The target was a YCII-related domain-containing protein from Actinomycetes.

Target sequence: MAFFAVNYTYDPAKDVEAVRPRHREFLRGLAERGVLRASGPFPGLEPQRALLIFEADSAEEVATLLDQDPMHTEDILKVREILEWNPVIGIFAV

Starting nanobody, numbered sequentially along the chain: EVQLLESGGGLVQPGGSLRLSCAASGRTSSIGAMGWFRQAPGKGREFVATILWSRGNTYYGDSVKGRFTISRDNSKNTAYLQMNSLRAEDTAVYYCAAQLSYYLSRDKESFFPYWGQGTQVTVSS

All structures and binding effects described here came from prediction, not measurement.

The first variant changed F to N at position 111, in the binder's CDR3, where the ring had rested against target V79. Predicted binding was greatly diminished. No reliable bound structure emerged, probably because a small polar amide could not cover the valine as the ring had.

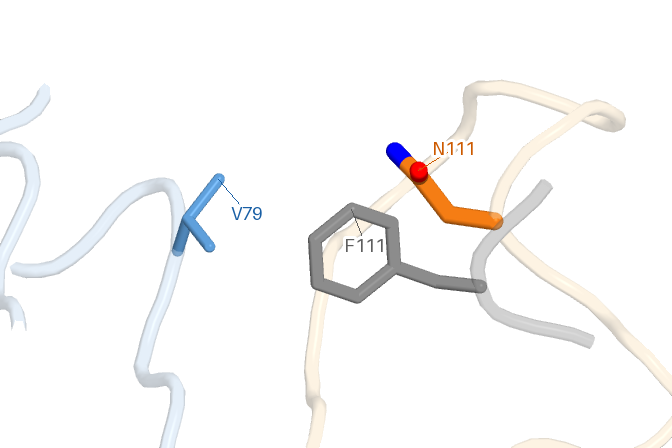
F to N at position 111 is shown beside target V79, with the old side chain gray, the new one orange and target residues blue. Dashes in these pictures mark polar contacts in a single prediction; the discussion ignores those that don't recur across predictions.

Two CDR3 edits came next: L to F at position 104 and R to D at position 106. L104 had made a backbone-to-backbone hydrogen bond with target R80. R106 had lain against target D11 and K78, formed salt bridges with D11 and D75, and hydrogen-bonded to the backbone of D75, L77 and K78, despite the nearby like charge of K14. This binder was expected to bind much less tightly and could not be placed with confidence. An acid facing two aspartates was the likely problem, though the phenylalanine may have contributed.

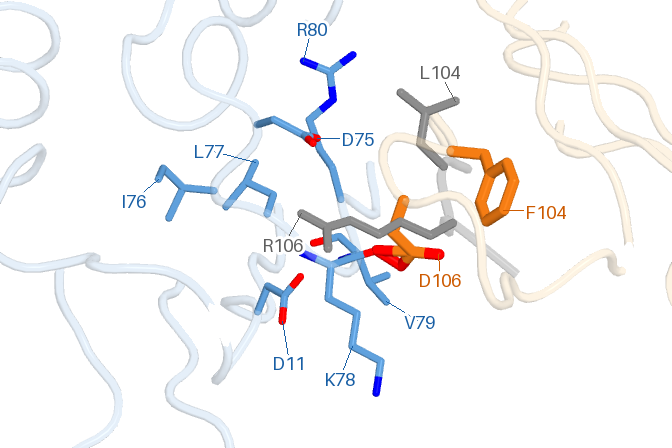
R to D at position 106 and L to F at position 104 are shown with target D11 and D75 through R80.

Another variant combined Y to N at position 59 with R to E at position 106. Y59, in CDR2, had touched and hydrogen-bonded to target D75, one of the salt-bridge partners of R106. Modelled binding was sharply reduced, with no dependable pose. Both edits altered partners of D75, so their effects could not be separated.

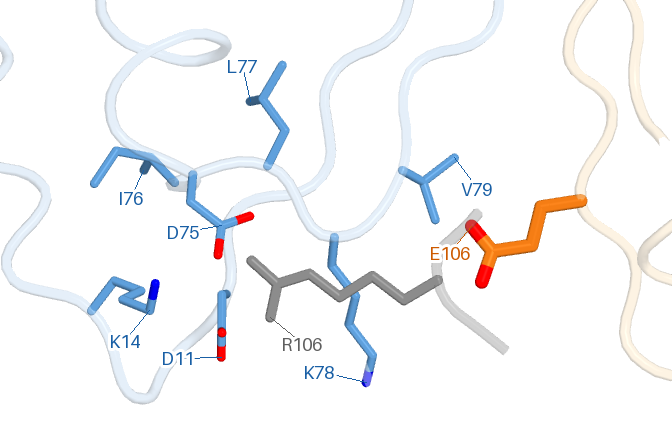
R to E at position 106 is overlaid on the earlier pose, near target D11, K14, D75 and K78.

L to V at position 52 was paired with S to D at position 101. L52, in CDR2, had only grazed target H72, while S101, in CDR3, had a backbone hydrogen bond to target R80. The predicted affinity fell far short of the starting design's. The binding geometry was uncertain, but a new charge near target E60 could have been unfavorable, as could the shorter valine.

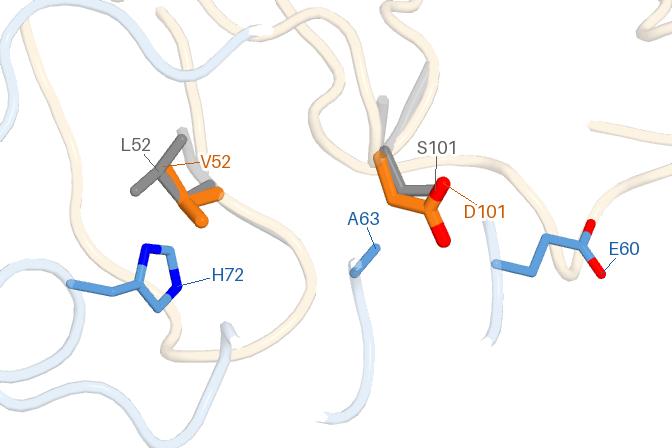
S to D at position 101 and L to V at position 52 are shown with target E60, A63 and H72.

R to L at position 106 then replaced only the arginine that bridged target D11 and D75. Computed binding was greatly weakened, and no trustworthy complex formed. Leucine brought no negative charge, so losing the arginine's salt bridges and side-chain hydrogen bonds was apparently damaging enough.

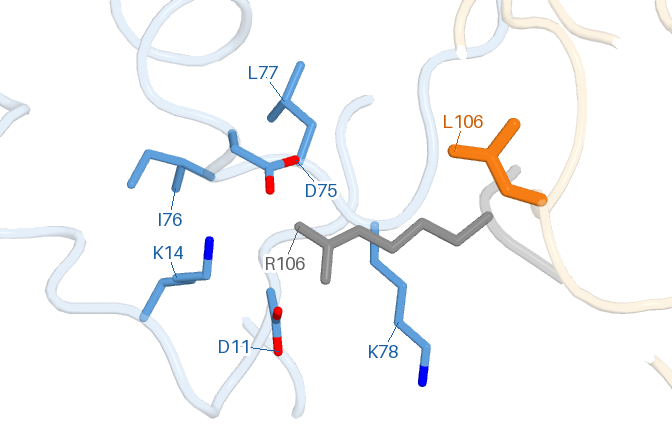
R to L at position 106 is overlaid on the earlier pose, among target D11, K14, D75 and K78.

The next edit was S to T at position 105, a CDR3 residue in light contact with target K78 and V79. The variant was predicted to bind far less tightly and had no convincing pose. The serine's sparse contacts did not explain this, although branching may have disturbed the backbone pairing on either side.

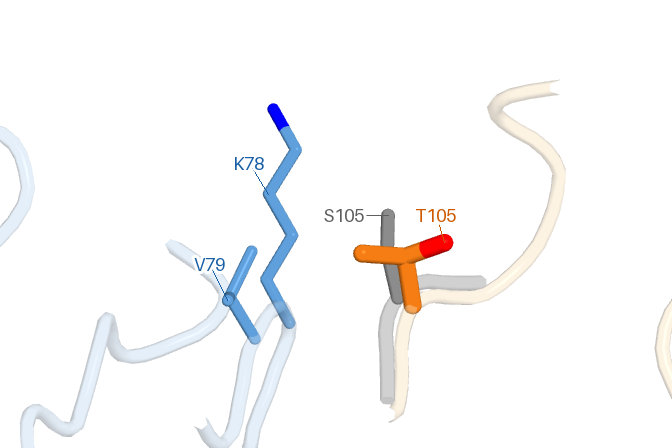
S to T at position 105 is shown beside target K78 and V79.

L to I at position 104 and R to Q at position 106 changed the residues paired with the backbone of target R80 and K78. Binding, as modelled, dropped steeply, and the pose was unresolved. Glutamine could donate hydrogen bonds but lacked arginine's reach and charge, which may account for the loss. The isoleucine's share was unknown.

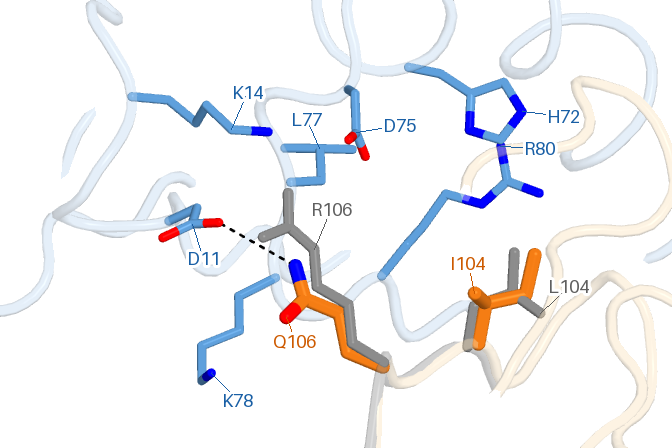
R to Q at position 106 and L to I at position 104 are shown with target D11, D75, K78 and R80.

Y to W at position 102 altered a CDR3 ring that lay against target A59 and E60 in a helix and I82 in a strand, with a backbone hydrogen bond to I82. The predicted affinity far exceeded the starting design's. Tryptophan kept those contacts, and binder N57 gained a hydrogen bond to target D75. The larger ring probably filled the space between helix and strand better. This variant became the best design so far.

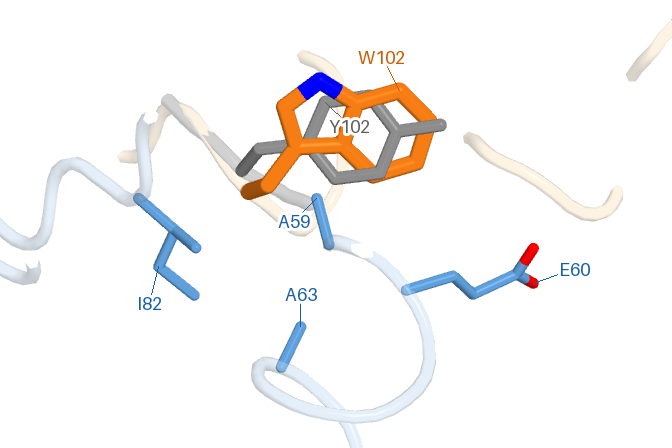
Y to W at position 102 is shown with target A59, E60, A63 and I82.

With W102 retained, S to V at position 54 was combined with S to F at position 105. The first serine, in CDR2, had brushed target D67 and H72, and the second K78 and V79. Predicted binding was strongly diminished, with no credible bound arrangement. Either larger, nonpolar side chain might have crowded the interface.

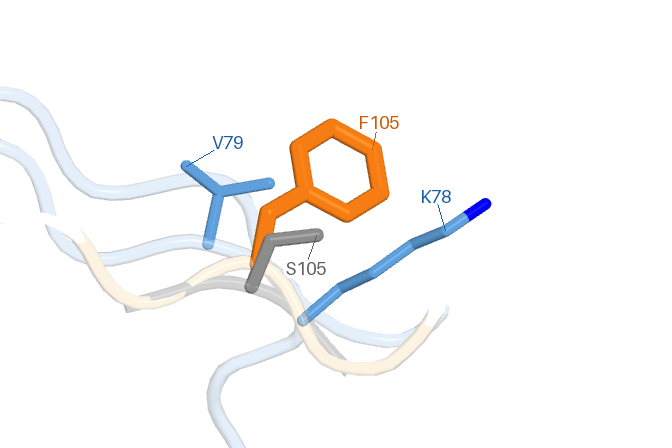
S to F at position 105 is shown beside target K78 and V79.

The following variant carried R to Y at position 55 and L to N at position 104. R55, in CDR2, had leaned on target H72 and T73 and hydrogen-bonded to the T73 backbone, while L104 had paired with target R80. The binder was expected to hold the target much more loosely, and its placement was unreliable. Losing the arginine's helix contacts or changing the loop's shape could each have been responsible.

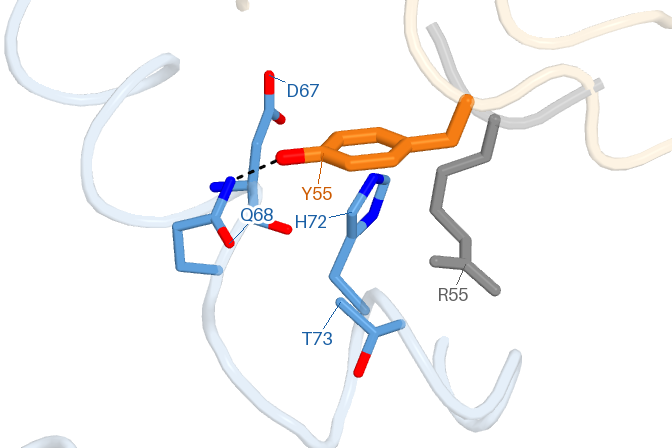
R to Y at position 55 is shown with target D67, Q68, H72 and T73.

S to P at position 101 came together with Y to G at position 103. S101 had bonded through its backbone to target R80, and Y103 had rested on target E81 and L83. Computed binding improved greatly. P101 kept the hydrogen bond, whereas G103 gave up the ring's contacts and only skimmed R80. Proline's rigidity and glycine's freedom may have helped CDR3 fit the target strand, but neither edit was isolated. Both joined W102 in the best design so far.

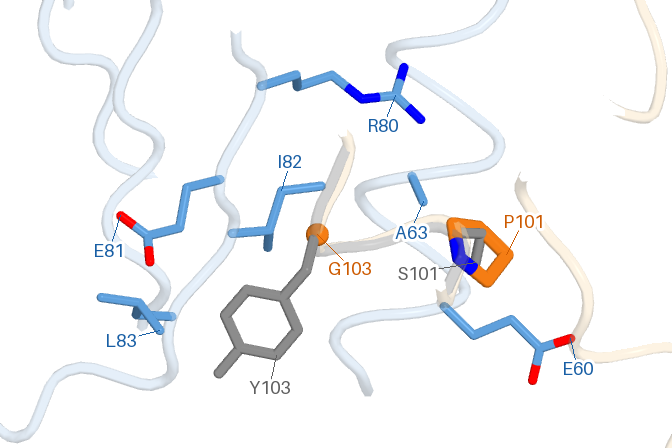
S to P at position 101 and Y to G at position 103 are shown with target E60, A63 and R80 through L83.

W to Y at position 102 restored the original ring where tryptophan had met target A59, E60 and I82. The modelled affinity trailed that of the best design so far. Tyrosine touched the same residues and kept the backbone bond, again suggesting that the larger ring covered this patch better.

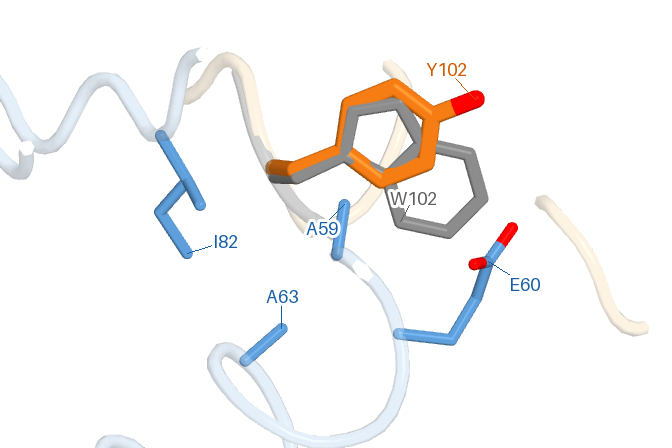
W to Y at position 102 is shown with target A59, E60, A63 and I82.

R to Q at position 55 replaced the side chain that had reached target H72 and T73. Predicted binding was diminished. Glutamine still touched H72 but lost T73, including the hydrogen bond, probably because it was too short.

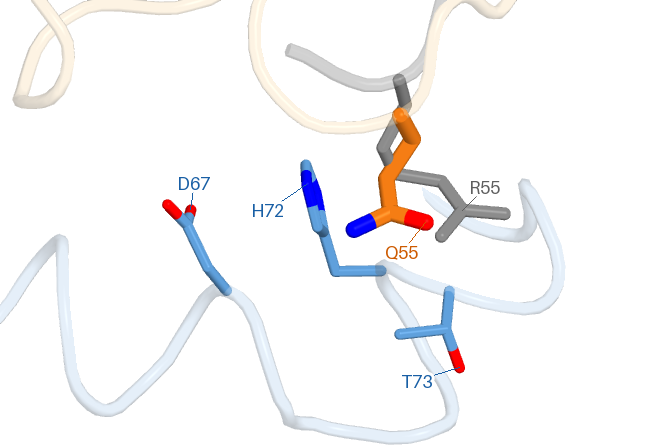
R to Q at position 55 is shown with target D67, H72 and T73.

R to M at position 106 returned to the arginine held by target D11 and D75. This binder was predicted to bind far less tightly and had no well-defined pose. Methionine offered a long, flexible chain, so the result suggested that the charged, hydrogen-bonding tip was what mattered.

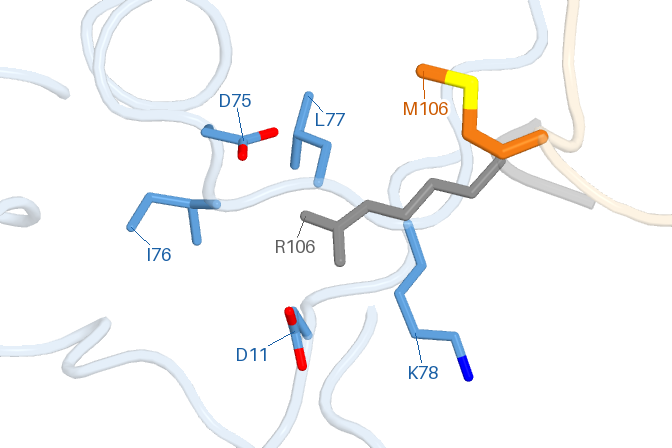
R to M at position 106 is overlaid on the earlier pose, near target D11 and D75 through K78.

Y to F at position 59 was paired with G to Y at position 103. Y59 had hydrogen-bonded to target D75, and G103 had lightly touched target R80. Modelled binding was heavily reduced. F59 still touched D75 without the hydrogen bond, and Y103 regained target E81 and L83. Elsewhere, binder R55 lost its H72 contact and T73 hydrogen bond, and R106 lost its salt bridge to D75. The missing hydroxyl, the restored ring or both may have shifted the binder.

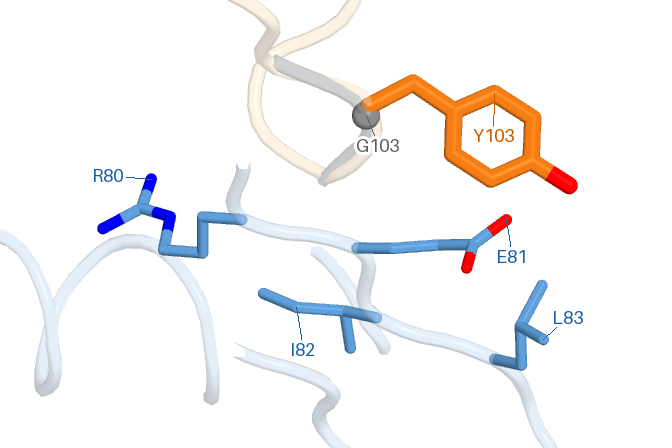
G to Y at position 103 is shown with target R80, E81, I82 and L83.

L to M at position 104 and S to D at position 105 changed the partner of target R80 and the serine beside target K78 and V79. The computed affinity lay far below that of the best design so far. M104 kept the backbone bond, D105 touched V79, binder D105 and D107 formed salt bridges with K78, and N57 settled against D75. However, R106 lost its close contact with D11 and its hydrogen bond to the D75 backbone. The new salt bridges apparently did not repay that disturbance, whichever edit caused it.

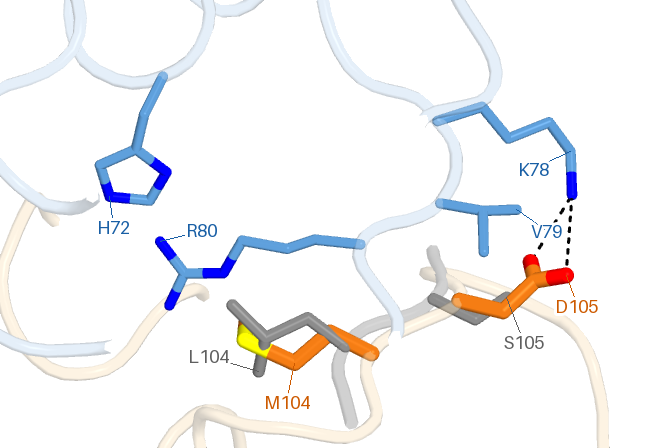
L to M at position 104 and S to D at position 105 are shown with target H72, K78, V79 and R80.

P to D at position 101 replaced the proline whose backbone bonded to target R80. Predicted binding was severely weakened, with no reliable complex. Aspartate had now fared poorly here both alone and in a pair, suggesting that an acid did not suit this spot near target A63.

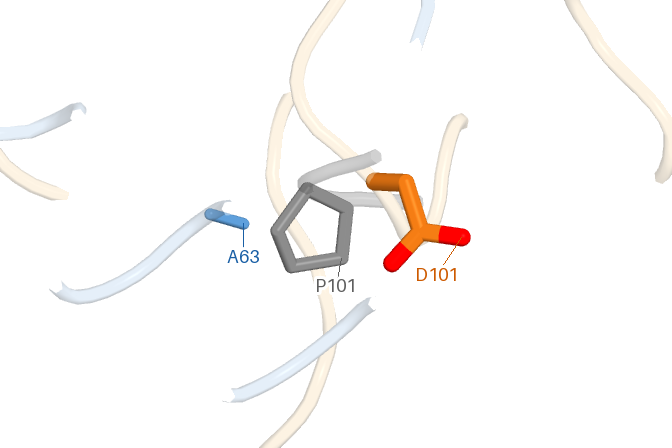
P to D at position 101 is overlaid on the earlier pose, beside target A63.

S to E at position 105 lengthened the residue that skimmed target K78 and V79. The variant was expected to bind much less tightly. E105 lay against V79, but binder R106 lost its backbone hydrogen bond with K78. Like the other replacements here, glutamate may have been too large to leave the neighboring backbone in place.

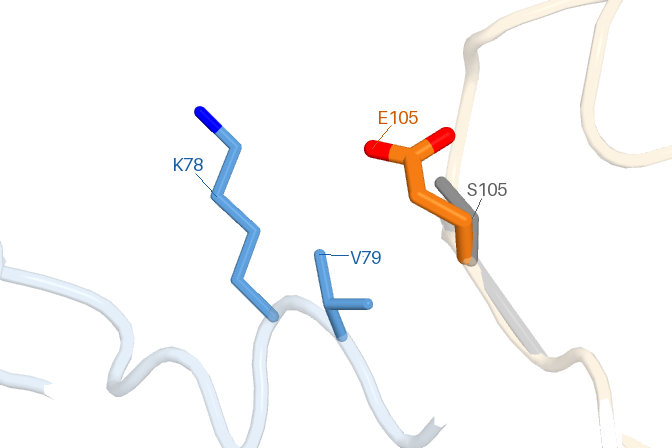
S to E at position 105 is shown beside target K78 and V79.

The best design overall carried S to P at position 101, Y to W at position 102 and Y to G at position 103. It had a confidently modelled interface and was predicted to bind far better than the start.

Final sequence: EVQLLESGGGLVQPGGSLRLSCAASGRTSSIGAMGWFRQAPGKGREFVATILWSRGNTYYGDSVKGRFTISRDNSKNTAYLQMNSLRAEDTAVYYCAAQLPWGLSRDKESFFPYWGQGTQVTVSS

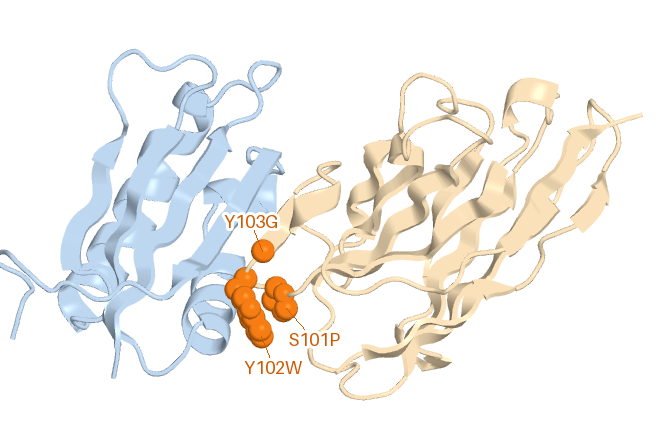
The final complex is shown with the target pale blue, the binder pale orange and the side chains that differ from the start as orange spheres.

The predictions favored a CDR3 whose backbone paired with target K78, R80 and I82, anchored by R106 at target D11 and D75 and by the large W102 ring against target A59, E60 and I82. They favored P101 and G103 as a pair, a small serine at position 105 and the F111 ring over target V79. In CDR2, the preferred design had the long R55 reaching target T73, with N57 and Y59 hydrogen-bonding to target D75. The predictions argued against acidic or neutral replacements for R106, aspartate at position 101, larger side chains at position 105 and a small polar residue at position 111. Added contacts were not favored when they came at the expense of the bonds around R106.